Client: What surface of the target does the binder cover?

Consultant: Mostly strands with exposed aromatic and aliphatic side chains, bordered by loops and part of a helix. The target is a putative Se/S carrier protein-like domain-containing protein from Clostridiaceae, possibly just one domain of it. Every structure and binding outcome here is computed by a prediction model, not measured.

Client: These are the sequences.

Target: MEEKYLAVFASYTHTSMLNRKLRDMKVESEIISTPSKISVGCSRSVKFNASDYNTVIQIINQNNLSCRGIFGKVTYKGYITYVFV

Starting binder, a 77-residue minibinder: SPSKDAIDLAIFIFERAAKNPFFSKKDKKKLRKFIKRLKKEPSAKMLKKVIKEAAKIDLMQLQLPILQELLDFLESQ

Each step makes substitutions in the working design, the best binder so far. My first claim is that the L9->F variant and the starting design bind about equally. True or false?

Consultant: False; the variant is predicted to bind worse. In the binder's first helix, L9 rests against the target's Y76, Y79 and T81. Phenylalanine reaches V74 but gives up Y79, so a rigid ring may fit less well between the tyrosines.

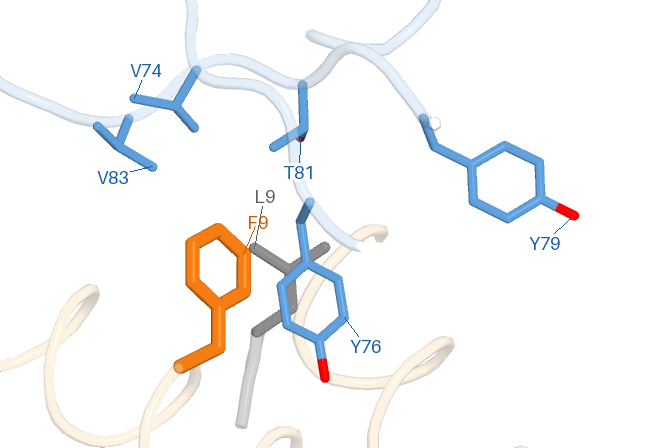
L9->F near target V74, Y76, Y79 and T81, with the old side chain gray, the new one orange and target residues blue. In every panel, a dashed line is a polar contact in that particular model; the text counts only contacts that most of the models share.

Client: Is A17->E with Q61->G expected to keep, gain or lose binding?

Consultant: It is likely to lose a great deal, and no reliable pose emerges. A17 in the first helix only grazes the target's F84, as Q61 in the fourth does its S39. Charge beside an aromatic ring or a helix-loosening glycine could be responsible.

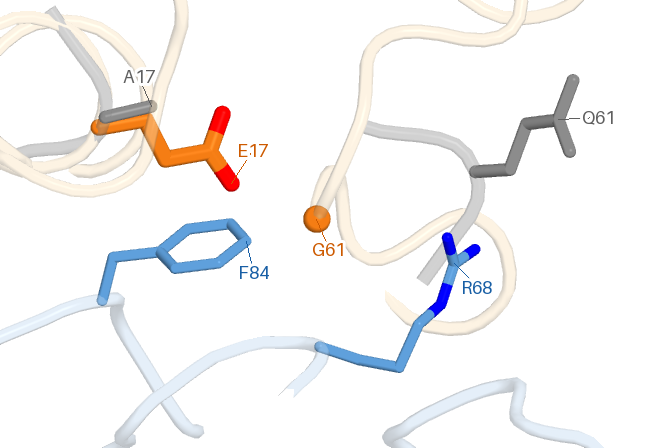
A17->E and Q61->G laid onto the earlier pose, with target R68 and F84.

Client: What's the likely effect of L9->M with E69->H?

Consultant: Likely a large loss in binding. Methionine contacts the target's V74 and Y76, leaving Y79 and T81. In the fourth helix, histidine trades E69's salt bridge with target K37 for packing on Y79. The pose shifts, and the binder's D5 and D8 lose target K77. Either substitution could drive this.

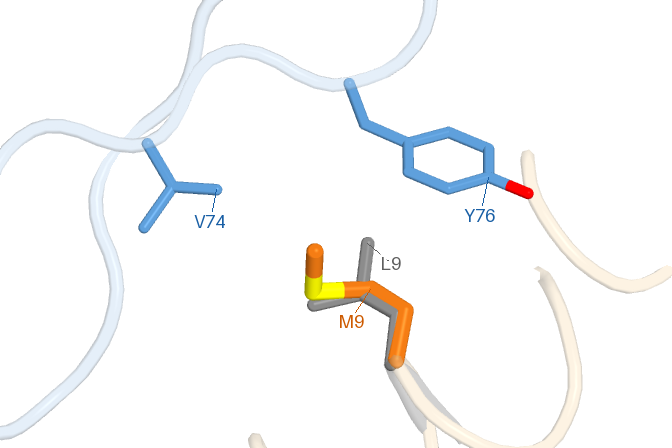
L9->M with target V74 and Y76, the old binder laid onto the new pose.

Client: The Q61->T variant binds about as well as the working design. True or false?

Consultant: True, as predicted. Glutamine only brushes the target's S39, whereas threonine hydrogen-bonds to its R68. That bond brings no evident gain, perhaps because water competes for it, so Q61 stays.

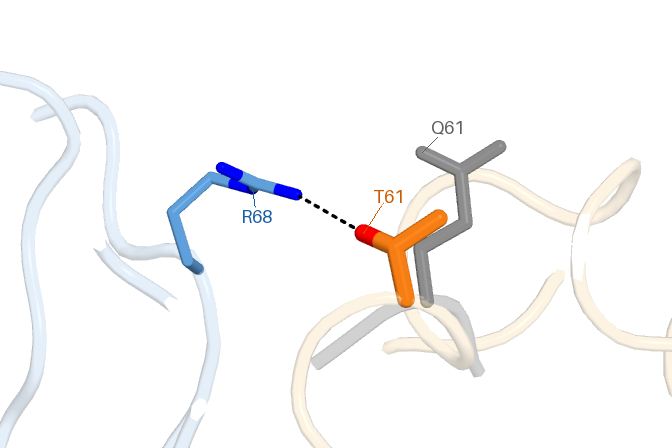
Q61->T beside target R68.

Client: Should L9->R with L62->F keep, gain or lose binding?

Consultant: It is expected to lose binding. Arginine hydrogen-bonds to the backbone of target K77 and retains Y79, but leaves Y76 and T81. In the fourth helix, L62 packs against the target's I38, R68 and F71 and makes a backbone hydrogen bond with S39. Phenylalanine adds V8, V40 and C42 but drops I38 and that bond. Wider contact need not mean better fit, though the blame cannot be divided.

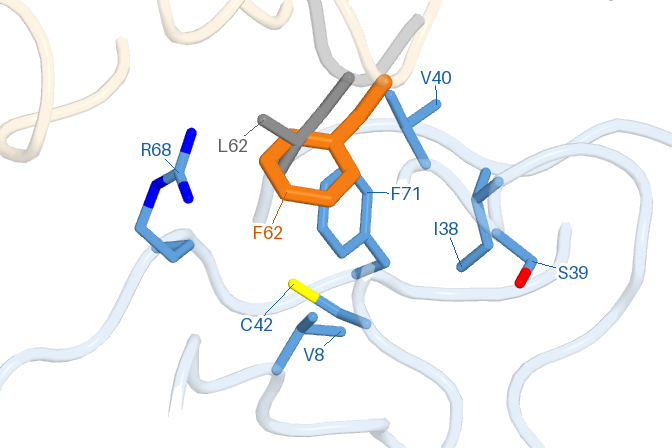
L62->F among target V8, I38, S39, V40, C42, R68 and F71.

Client: What is E69->S likely to do?

Consultant: Probably weaken binding. Serine, short and uncharged, cannot replace the salt bridge with target K37, and the binder's I66 also loses target T81. The charge pair appears to help hold this end of the helix.

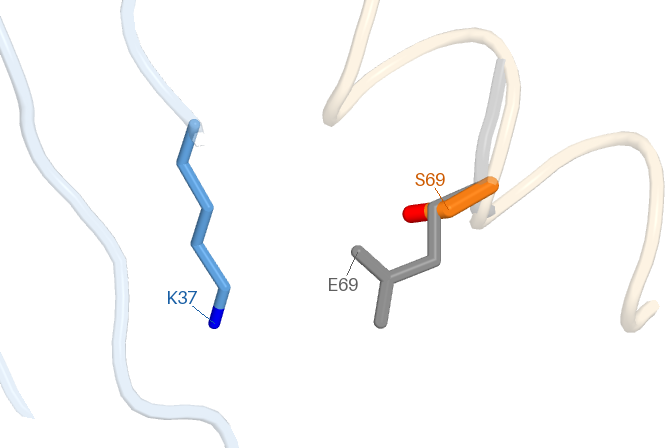
E69->S beside target K37.

Client: I claim that L59->V with E69->D leaves binding about equal. Is that true?

Consultant: No; the prediction is weaker binding. L59, in the fourth helix, lies against the target's R68, while valine merely skims F84. Aspartate keeps the salt bridge with target K37. The lost packing may be the cost, although the shorter acid could contribute.

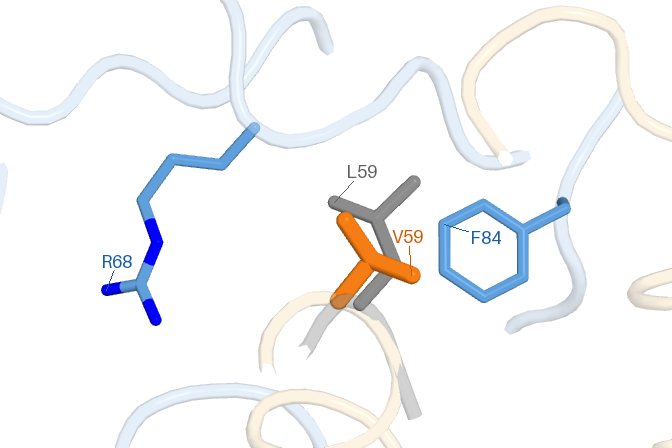
L59->V with target R68 and F84.

Client: Would L70->M keep, gain or lose binding?

Consultant: It would likely lose binding. L70, further along that helix, leans on the target's Y79, and methionine finds no lasting contact. Its more flexible chain may settle less readily against the ring.

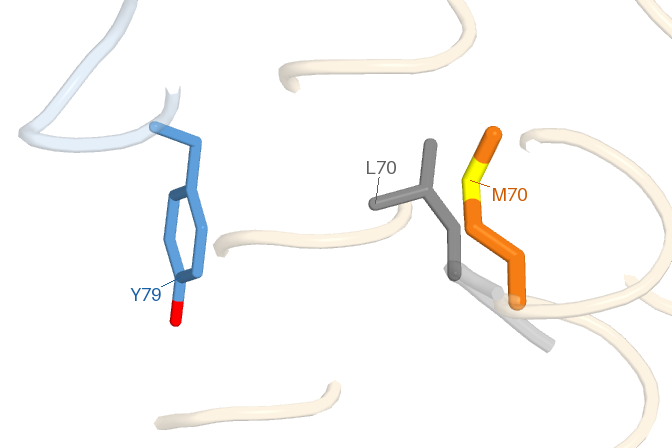
L70->M beside target Y79.

Client: What's the likely effect of D5->E with Q61->N?

Consultant: A large predicted loss, with no dependable pose. D5, early in the first helix, lies against target K77, while Q61 hardly meets the target. These contacts don't explain why such conservative substitutions cost so much.

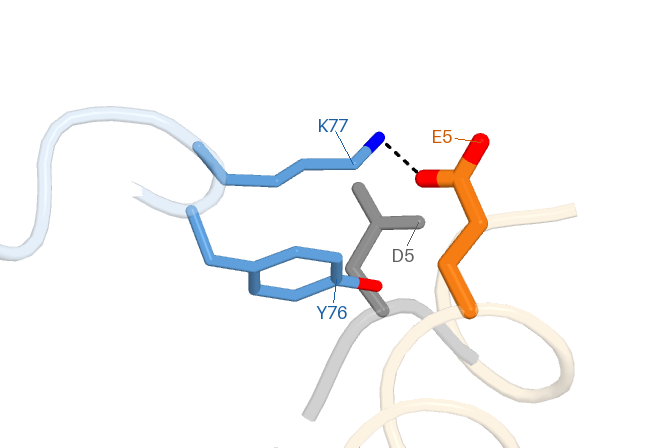
D5->E near target Y76 and K77.

Client: The P21->Q, M46->E variant and the working design bind about equally. True or false?

Consultant: False; the variant is predicted to bind better. In the loop after the binder's first helix, proline scarcely reaches the target's Y53, whereas glutamine's amide hydrogen-bonds to it. Position 46, in the third helix, has no stable target contact before or after. The new bond is a plausible cause, but an indirect effect of E46 remains possible. Both enter the working design.

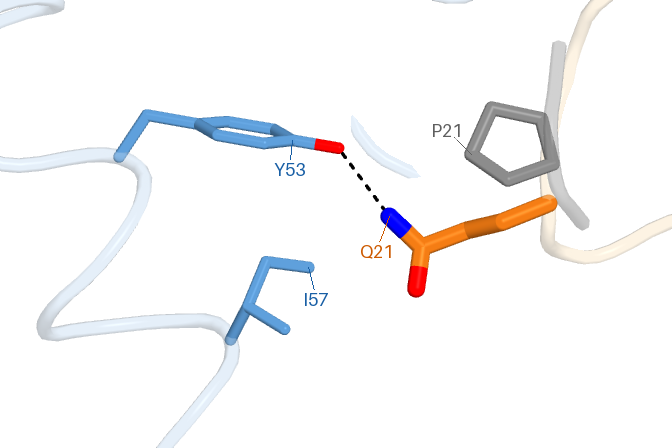
P21->Q with target Y53 and I57.

Client: Is F23->L with L59->F expected to keep, gain or lose binding?

Consultant: Likely to lose it. The binder's loop residue F23 packs against target F84, and leucine loses that contact. Phenylalanine at 59 still lies on target R68. The missing aromatic pairing is the more visible suspect, though it is not isolated.

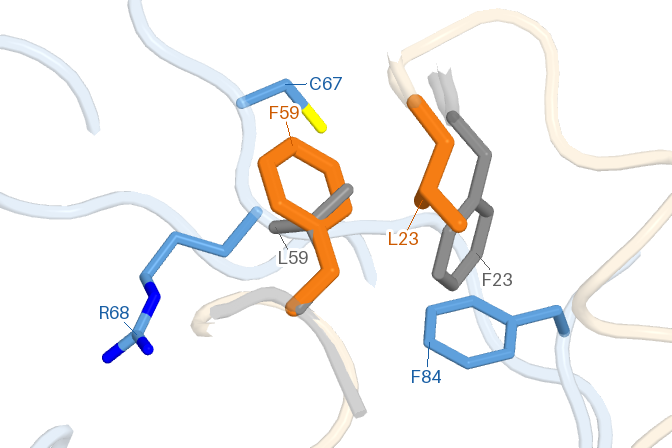
L59->F and F23->L with target C67, R68 and F84.

Client: What would D8->L with F23->W do?

Consultant: Likely reduce binding sharply. In this working design, D8 in the first helix only grazes target Y76; leucine grazes Y76 and K77. Tryptophan keeps target F84, while the binder's L9 loses T81. Removing an acid near a lysine or enlarging the ring might hurt, but the contacts hardly account for the size of the loss.

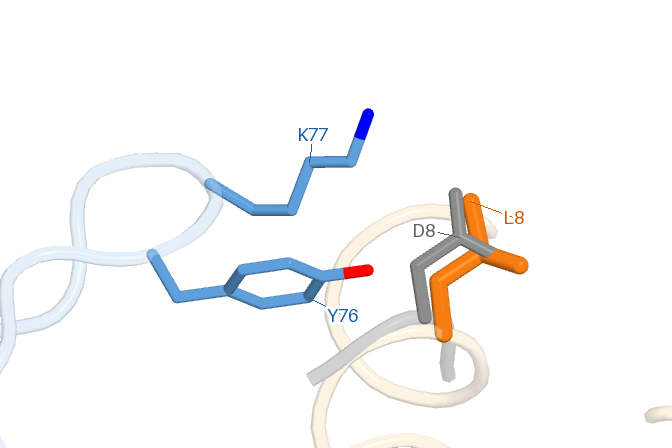
D8->L near target Y76 and K77.

Client: E69->A leaves binding about the same. True or false?

Consultant: False; predicted binding is far worse. The salt bridge with target K37 disappears and nothing replaces it. Alanine suits helices, so the missing charge pair is a likelier cause than a weakened helix.

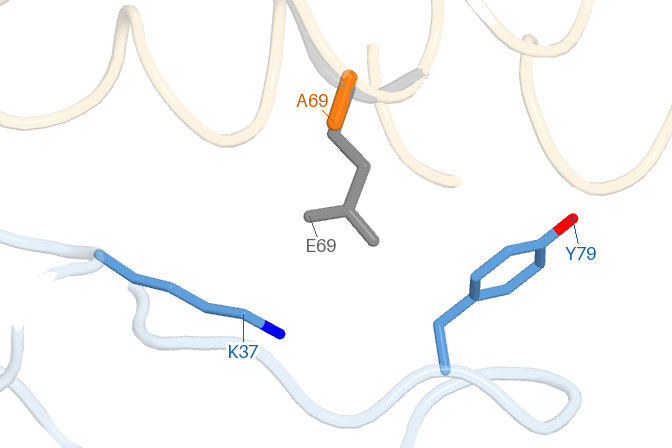
E69->A with target K37 and Y79.

Client: Does F23->Y with Q63->R keep, gain or lose binding?

Consultant: It is predicted to lose heavily, leaving no trustworthy pose. Binder F23 and Q63, in the fourth helix, both contact target F84; Q63 also packs against F71 and hydrogen-bonds to the Y82 backbone. An added hydroxyl or positive charge may be hard to accommodate on this aromatic patch.

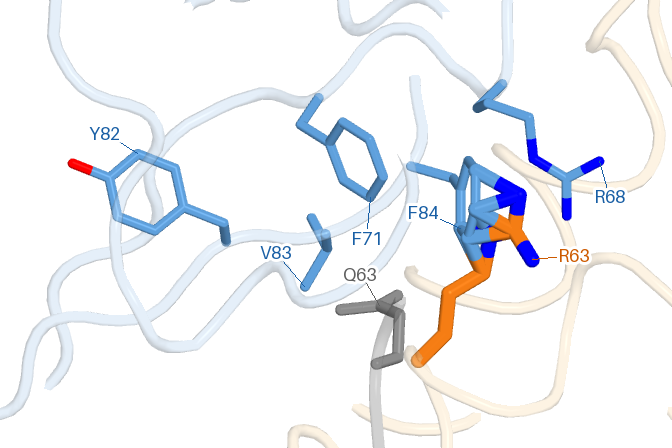
Q63->R with target R68, F71, Y82 and F84.

Client: What's the likely effect of P65->V?

Consultant: Likely a loss in binding. Both side chains pack against target K37, but with valine the binder's L9 loses target T81 and its L70 loses Y79. Proline may shape the fourth helix in a way that seats other residues.

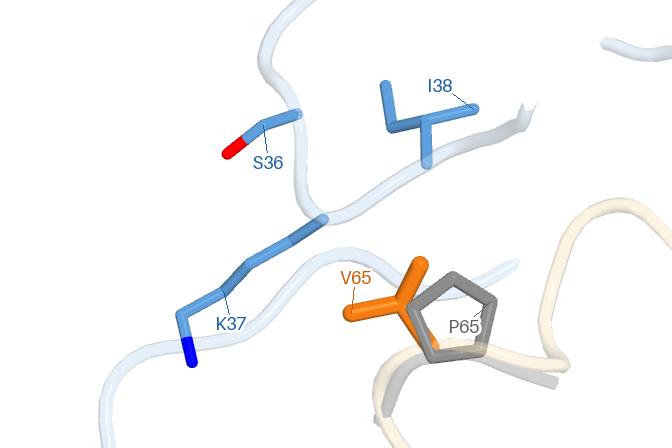
P65->V beside target S36, K37 and I38.

Client: I claim the L9->F, Q21->P variant matches the working design. True or false?

Consultant: False; it is expected to bind far worse. Phenylalanine keeps the target's Y76 and T81 and adds a backbone hydrogen bond to Y76, but again leaves Y79. Proline removes the bond to target Y53. L9->F alone fares less badly in its earlier setting, which suggests, without proving, that Q21 matters.

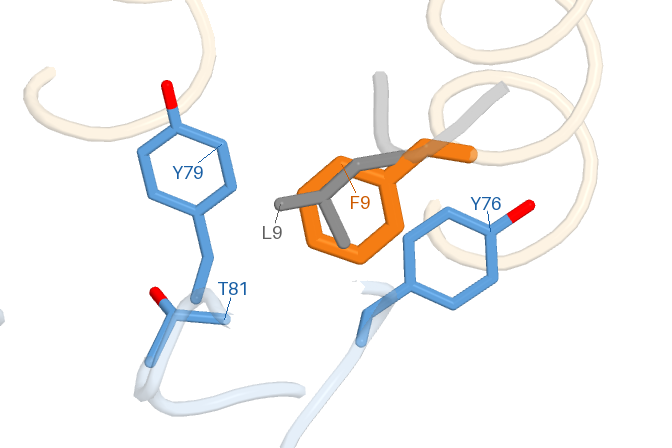
L9->F with target Y76, Y79 and T81.

Client: Is L62->V expected to keep, gain or lose binding?

Consultant: Likely to gain binding. In the current model, leucine packs against just the target's R68 and F71. Valine keeps those, adds S39, V40 and F84, and recovers the backbone hydrogen bond with S39 seen at the start. The smaller side chain may let the helix sit closer. V62 joins the working design.

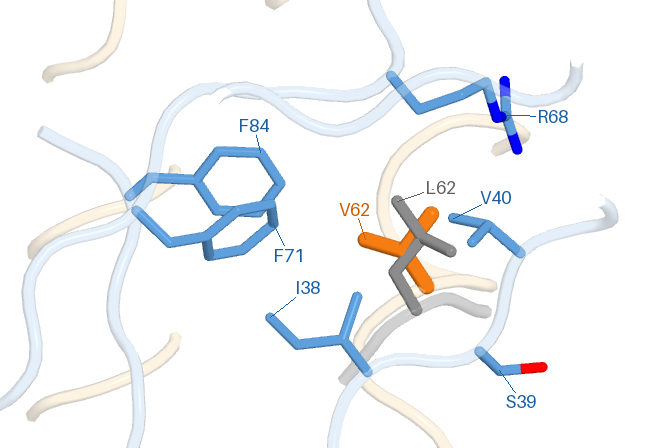
L62->V among target I38, S39, V40, R68, F71 and F84.

Client: What is the likely result of D8->L with L59->Q?

Consultant: Weaker predicted binding. D8 now forms a salt bridge with target K77, which leucine cannot. Glutamine swaps packing on target R68 for a hydrogen bond to its backbone. The binder's D5 and D58 also lose their salt bridges with K77 and R68 respectively, so poorer charge pairing may explain the result.

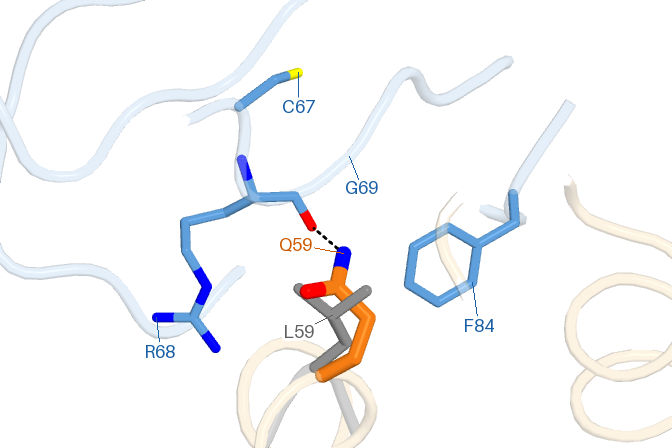
L59->Q with target C67, R68, G69 and F84.

Client: The V62->Q, Q63->L variant and the working design bind about equally. True or false?

Consultant: False; the prediction favors the variant, and both substitutions are kept. Q62 gives up valine's contacts with target S39 and F84, but hydrogen-bonds to R68 and the backbone of I38 and V40 while still packing on R68 and F71. L63 loses the bond to the target's Y82 backbone and retains F71 and F84. The exchange plausibly puts an amide by the polar loop backbone and a hydrocarbon on the rings, though neither earns the credit alone.

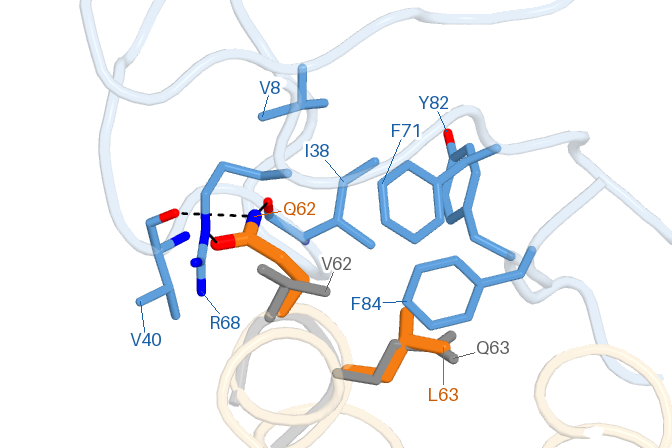
V62->Q and Q63->L with target I38, V40, R68, F71, Y82 and F84.

Client: Which design is best overall?

Consultant: That last one, which differs from the start by P21->Q, M46->E, L62->Q and Q63->L. It is predicted to bind far better than the starting design, with a confidently modelled interface.

Final binder: SPSKDAIDLAIFIFERAAKNQFFSKKDKKKLRKFIKRLKKEPSAKELKKVIKEAAKIDLMQQLLPILQELLDFLESQ

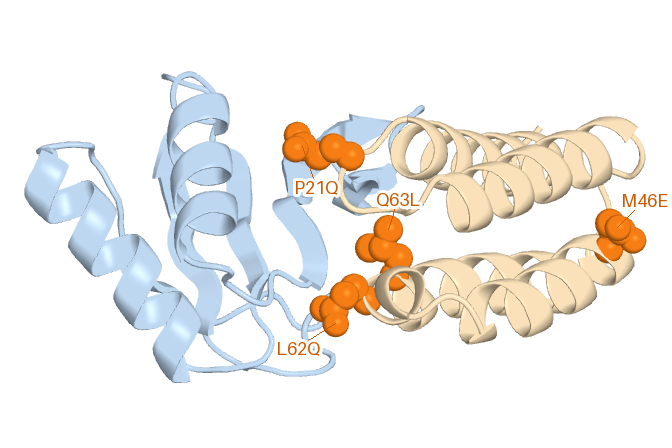
The final complex, with the target pale blue, the binder pale orange and side chains that differ from the start as orange spheres.

Client: What does this target want from a binder?

Consultant: The predictions favor a hydrophobic center with polar partners around it. The binder's L63 and F23 cover target F84, with L63 also on F71, and its L9 and F12 cover Y76. Binder F22 lies against the target's I57, I60 and I70, although neither it nor F12 is varied here.

Around that center, they favor glutamine at binder position 21 for target Y53, and at 62 either compact valine or, together with L63, a glutamine that reaches the target's loop backbone. Acids face the target's basic residues: E69 pairs with K37, D5 and D8 with K77, and D58 with R68. Binder L59, P65 and L70 are best retained.

The clearest things to avoid, as modelled, are removing the charge at 69 and putting a ring at 9. Bulk at 62, arginine at 63 and replacements for F23 also accompany predicted losses, but only in paired substitutions, so those warnings are less certain.